Q: How can a binder grip a site where positively charged lysines and arginines sit beside small hydrophobic side chains? The target is a LytTR family transcriptional regulator from Capnocytophaga, possibly one domain of it, and the binder is a nanobody.

Target: MGACKEQWAAFVWAYAQNYHAQQQGFERLSIRTAEGIELIPLASILYLQSDKGYTTFCLESRETILISKVLKVYEALLPASQFIRCHQSYLVNARYVRKYYKEGILELTTGEHIPVAERRRELVQQWLMKSE

Starting binder: QVQLQESGGGLVQPGGSLRLSCAASGDIRRIDDVGWYRQAPGHQRELVAVKSPQGDTYYTESVKGRFTISRDNARKMVYLQMNSLKPEDTAVYYCNADIPEADDPSGETFDYWGQGTQVTVSS

Predicted structure:
Amino acid sequence: MGACKEQWAAFVWAYAQNYHAQQQGFERLSIRTAEGIELIPLASILYLQSDKGYTTFCLESRETILISKVLKVYEALLPASQFIRCHQSYLVNARYVRKYYKEGILELTTGEHIPVAERRRELVQQWLMKSE
Amino acid sequence: QVQLQESGGGLVQPGGSLRLSCAASGDIRRIDDVGWYRQAPGHQRELVAVKSPQGDTYYTESVKGRFTISRDNARKMVYLQMNSLKPEDTAVYYCNADIPEADDPSGETFDYWGQGTQVTVSS
């Protein structure tokens, strides 16, 4: 009863924080780690990278967070208006995309080069060309 | 060339069960992540369950303990066992799988989707 109540209260609090952030433009993703609950602002995420059943969150601070869930889960949880699945192994935050090279490379404002899968190039180009 | 086809949907009463099947056909070397998504009228498509090739699973909170995703790699089949069905489970269910191109040595996958199968839970 007590442990369940405490976990439920923490969940409700985290859910409410994510809701308020979305309404005010400060969206956050809540994930459980070995150390507790990590609240990750969506704006801090440069990209996510798949690695053999794990997902690495690569943040603008250069910090990385490794989670044992596949990238497909985060593709579904993160807003499709903000994150582009450009490759089987990459989900990129569009706000950090500076340039798309014809050979299928996204350059981020922070300098990273992210591959774009050949079959996804037209979709990515159309996504990037949207005016709003 | 690669195609996914769902089956097993239908009309069921609350508390009932259904088993959805998804058959993958074509020139397939392997199937990586598999998943089931659903879409109710007027709603966005949502993830229901995922199973990695290593066997790790994910279920959206509303179906945990009631739904089970499984796969048969030899037969190229994906399944969703749905128990204790509720009216809010009513939707078109889509099979999804990450499958590499047959001739691509990079091993790059692309997501494939079935046409969907209707599940209706009504009292």

A: The starting design combines charge pairing with packing. Its CDR3 residues Asp98, Glu101 and Asp111 form salt bridges with target Lys72, Arg119 and Arg120, respectively, while framework Leu47 rests against target Val73 and Ala76. Numbering is sequential along each chain, with no antibody scheme. All structures and binding effects here are computed, not measured.

Q: What do valine in place of Asp98 and asparagine in place of Thr109, both in the binder's CDR3, do to binding?

A: They greatly weaken predicted binding. Asp98 pairs with target Lys72, which valine cannot do, and Thr109 hydrogen-bonds to target Gln88. No reliable pose emerges, and either change could be responsible.

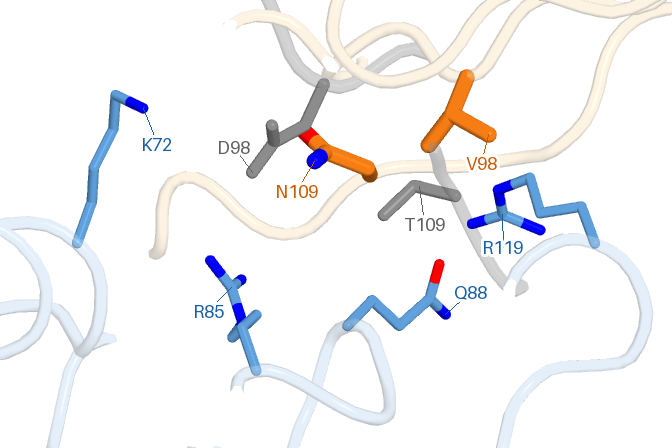
Valine in place of Asp98 and asparagine in place of Thr109, with old side chains gray, new ones orange, and target residues, including Lys72 and Gln88, blue. The close-ups each come from a single predicted structure, whose polar contacts are dashed; the text counts only contacts that most of the models share.

Q: Tell me whether aspartate in place of Phe110 and glycine in place of Tyr112 affect binding.

A: They seem to: modelled binding weakens sharply. In the baseline's CDR3, Phe110 lies against target Arg119 and Tyr112 hydrogen-bonds to it. The new arrangement is uncertain, but removing both rings plausibly leaves that arginine poorly supported.

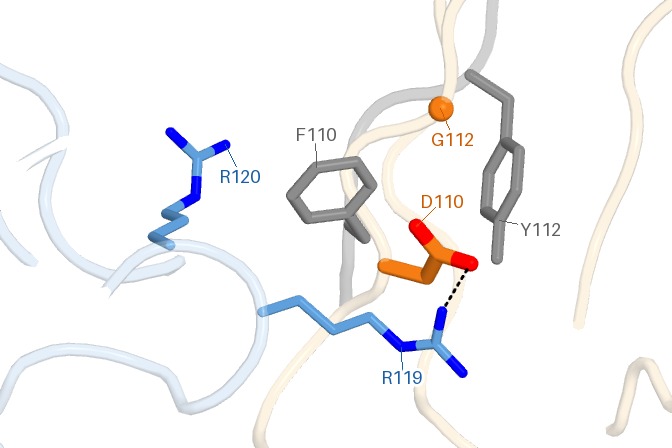
Aspartate in place of Phe110 and glycine in place of Tyr112, with target Arg119 and Arg120.

Q: What do valine in place of Ser52 and phenylalanine in place of Asp111 do to affinity?

A: Reduce it greatly, by prediction. Ser52 in CDR2 only grazes target Val70, while phenylalanine cannot keep Asp111's salt bridge to target Arg120. Without a dependable pose, the cause stays open.

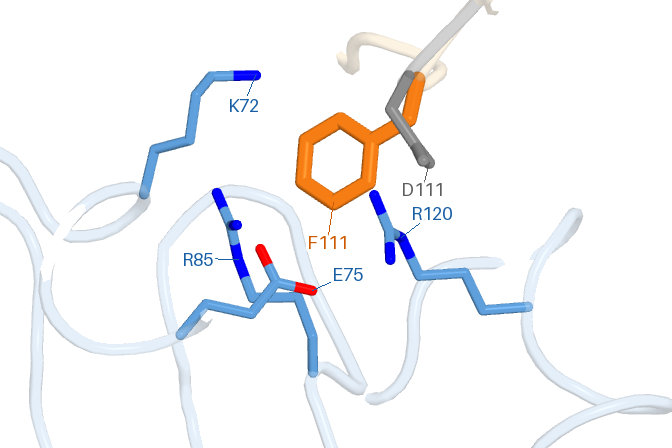
Phenylalanine in place of Asp111, overlaid on the earlier pose, with target Arg85 and Arg120.

Q: Say what lysine in place of Glu101 and glutamine in place of Phe110 do to the interaction.

A: They are predicted to loosen it. Both original residues contact target Arg119. Lysine might repel it and glutamine offers no ring to lean on, though this design cannot be placed with confidence.

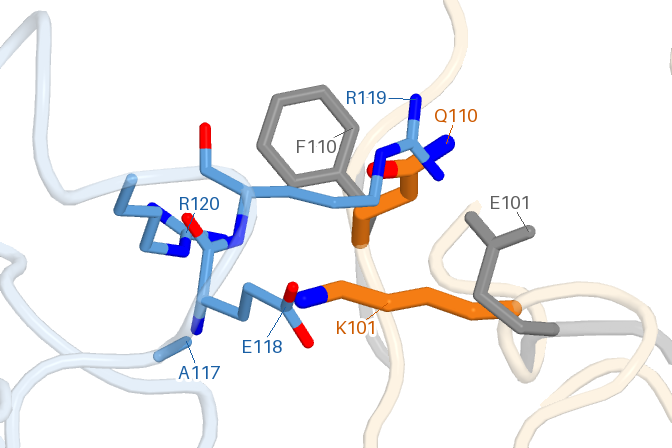
Lysine in place of Glu101 and glutamine in place of Phe110, on the earlier pose, with target Arg119.

Q: What do leucine in place of Asp98 and valine in place of Phe110 do to binding?

A: They weaken computed binding severely, leaving no trustworthy pose. Leucine is close to aspartate in shape but has no charge for target Lys72, and valine probably covers less of target Arg119 than phenylalanine does.

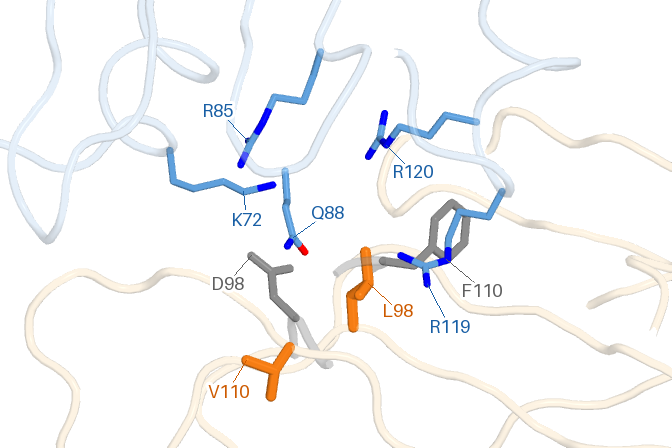
Leucine in place of Asp98 and valine in place of Phe110, with target Lys72 and Arg119.

Q: Tell me whether histidines in place of Gly107 and Thr109 affect binding.

A: Apparently so: predicted binding is far weaker. In the baseline's CDR3, Gly107 brushes target Gln88 and Thr109 hydrogen-bonds to it. Two bulky rings may crowd that spot, but their contacts are unresolved.

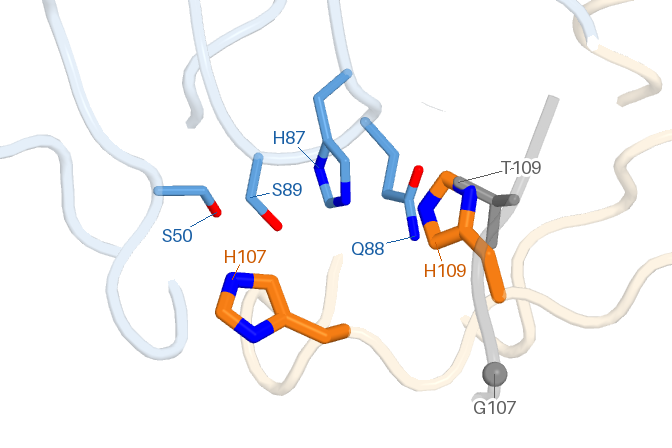
Histidines in place of Gly107 and Thr109, with target His87 and Gln88.

Q: What happens to affinity with proline in place of Thr109 and lysine in place of Phe110?

A: Expected affinity falls steeply. Proline lacks both a hydroxyl and a backbone NH, which could disrupt bonding to target Gln88, and lysine puts positive charge where a ring meets target Arg119. Both are inferences, since the pose is unsettled.

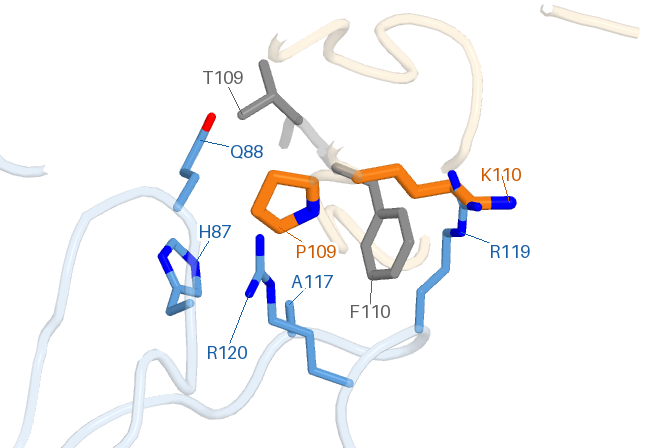
Proline in place of Thr109 and lysine in place of Phe110, on the earlier pose, with target Gln88 and Arg119.

Q: Say what tyrosine in place of Asp33 and aspartate in place of Phe110 do to the interaction.

A: They loosen the modelled interaction greatly, with no convincing placement. Asp33 in CDR1 nestles against target Val70 and Lys72, where tyrosine may be too large. Losing the ring beside target Arg119 could equally matter.

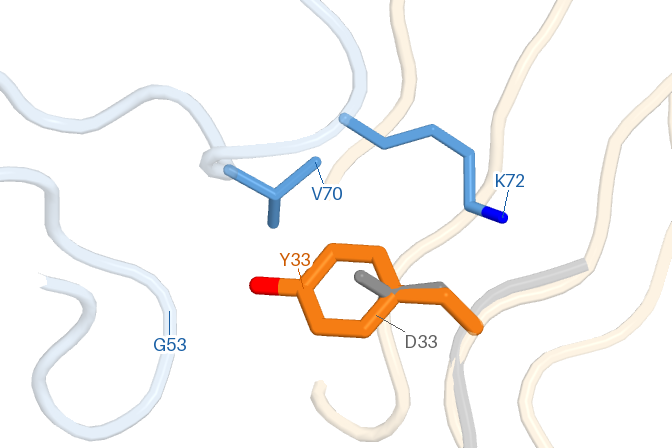
Tyrosine in place of Asp33, on the earlier pose, with target Val70 and Lys72.

Q: What do asparagine in place of Asp33 and aspartate in place of Pro100 do to binding?

A: They strengthen predicted binding, and this design becomes the baseline. Asn33 keeps contact with target Lys72 but not Val70, Asp100 in CDR3 has no steady partner, like the proline before it, and binder Asp111 loses its bridge to target Arg120. These contacts don't explain the gain.

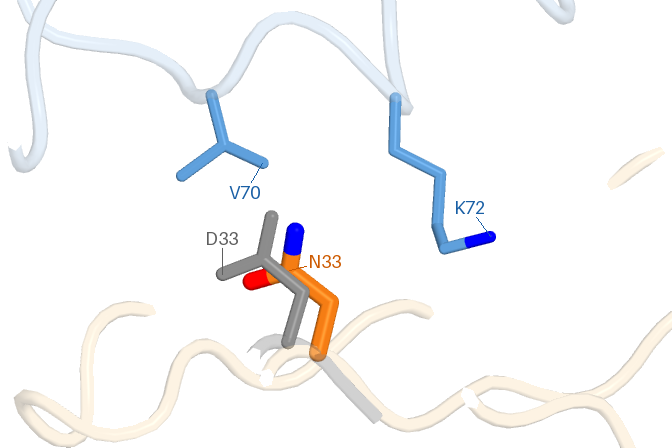
Asparagine in place of Asp33, with target Val70 and Lys72.

Q: Tell me whether aspartate in place of Asn33 and leucine in place of Thr109 affect binding.

A: They seem to: computed binding weakens. Asp33 only skims target Val70 and Lys72. Leucine touches target Gln88 but loses Thr109's hydrogen bonds to it and to target Arg120. Binder Glu108 also nears the like-charged target Glu118. Together these may outweigh Asp111's restored salt bridge.

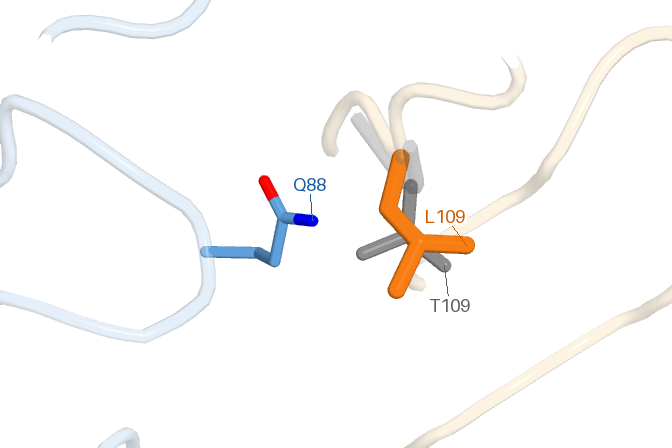
Leucine in place of Thr109, with target Gln88.

Q: What do arginine in place of Ser52 and proline in place of Tyr112 do to affinity?

A: Reduce it sharply in the prediction. Ser52 and Tyr112 make only glancing contact with target Val70 and Arg119, respectively, so lost contacts explain little. Arginine near the target's lysines, or proline distorting CDR3, might account for it, but no pose is reliable.

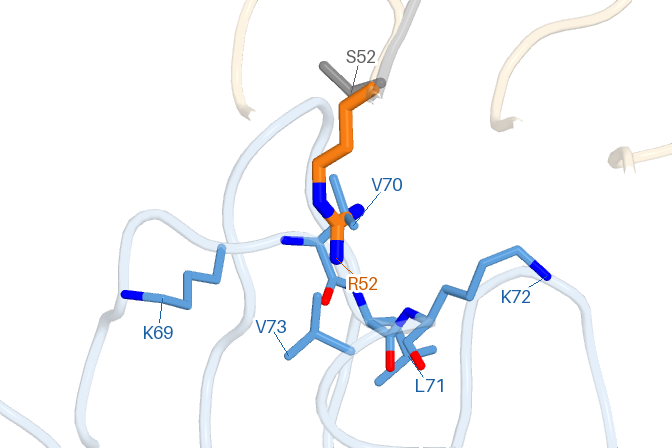
Arginine in place of Ser52, on the earlier pose, with target Lys69, Val70 and Lys72.

Q: Say what glutamate in place of Gln54 and tyrosine in place of Phe110 do to the interaction.

A: They tighten the predicted interaction, and both join the baseline. Where phenylalanine meets only target Arg119, tyrosine lies against Ala117, Arg119 and Arg120 and hydrogen-bonds to Arg119's backbone. Binder Asn33 also gains contact with target Val70. In CDR2, Gln54 grazes target Gly53, whereas glutamate has no lasting contact. A ring with an added hydroxyl looks the likelier contributor, though neither change is tested alone.

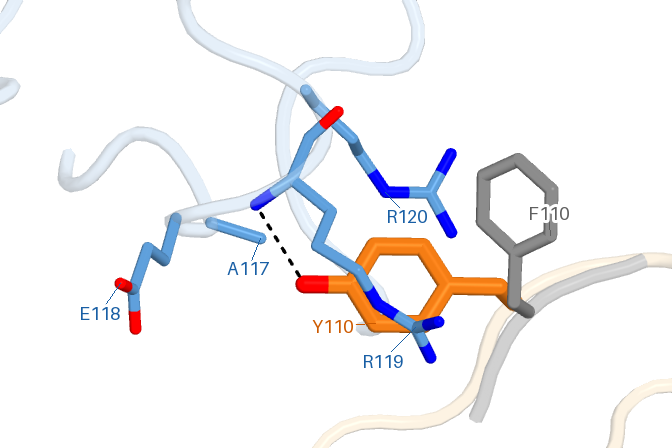
Tyrosine in place of Phe110, with target Ala117, Arg119 and Arg120.

Q: What do prolines in place of Asn96 and Asp98 do to binding?

A: They weaken modelled binding drastically. These CDR3 residues hold target Lys72 through a hydrogen bond and a salt bridge. Proline side chains supply neither and may bend the loop, whose placement on the target becomes uncertain.

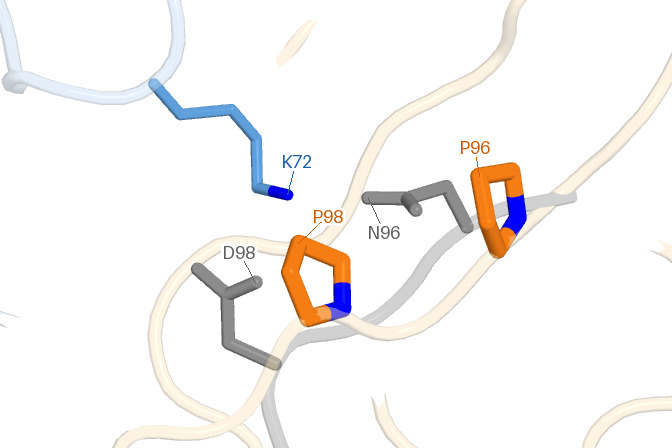
Prolines in place of Asn96 and Asp98, on the earlier pose, with target Lys72.

Q: Tell me whether aspartates in place of Asn33 and Tyr110 affect binding.

A: They appear to: predicted binding weakens. Asp33 still meets target Val70 and Lys72. Asp110 touches target Arg119 and forms a salt bridge with Arg120, but tyrosine's hydrogen bond and contact with target Ala117 disappear, as does Thr109's backbone bond to target Arg120. An extra charge pair seemingly doesn't compensate.

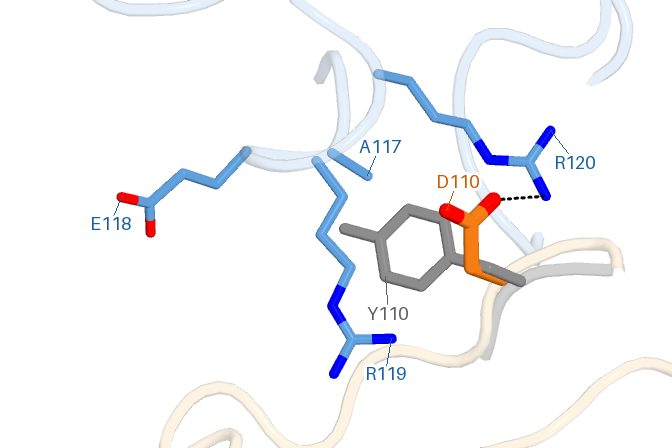
Aspartate in place of Tyr110, with target Ala117, Arg119 and Arg120.

Q: What do valine in place of Asn33 and histidine in place of Tyr112 do to affinity?

A: Raise it, by prediction, and both are kept. Valine meets target Val70 and Lys72 as asparagine does, but may better suit their hydrocarbon portions. Histidine gives up tyrosine's faint contact with target Arg119. The two effects can't be separated.

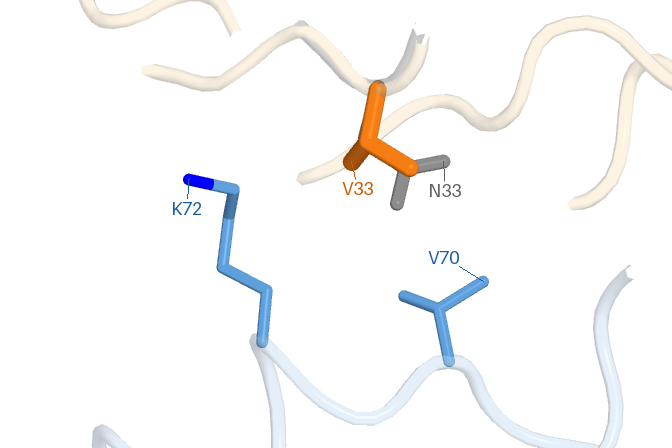
Valine in place of Asn33, the old binder overlaid on the new pose, with target Val70 and Lys72.

Q: Which design comes out best overall?

A: The one carrying Val33, Glu54, Asp100, Tyr110 and His112. Its predicted binding is far better than the starting design's, and its interface is modelled with moderate confidence.

Final binder: QVQLQESGGGLVQPGGSLRLSCAASGDIRRIDVVGWYRQAPGHQRELVAVKSPEGDTYYTESVKGRFTISRDNARKMVYLQMNSLKPEDTAVYYCNADIDEADDPSGETYDHWGQGTQVTVSS

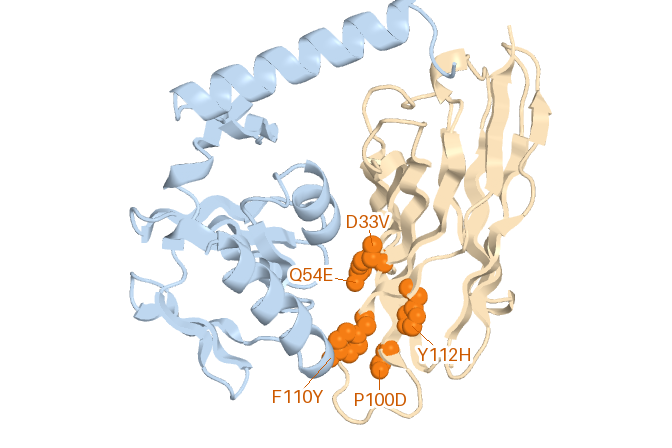
The final complex, target pale blue and binder pale orange, with side chains that differ from the start as orange spheres.

Q: What does this target want from a binder?

A: The predictions favor a CDR3 with polar and acidic partners for the target's basic residues: Asn96 and Asp98 for target Lys72, and Glu101 and Asp104 for target Arg119. They also favor a small hydrogen-bonding threonine at binder position 109, facing target Gln88, and an aromatic ring at 110, with tyrosine spanning target Ala117, Arg119 and Arg120. Hydrophobic packing completes the interface: compact Val33 on target Val70 and Lys72, Leu47 on target Val73 and Ala76, and Tyr58 on target Lys69 and Val73.

They disfavor binders that lose the charge at 98 or the ring at 110, carry bulky residues at 109, add positive charge near the target's lysines and arginines, or put proline at CDR3's contact positions. Because every design changes two residues together, each single-position preference remains an inference.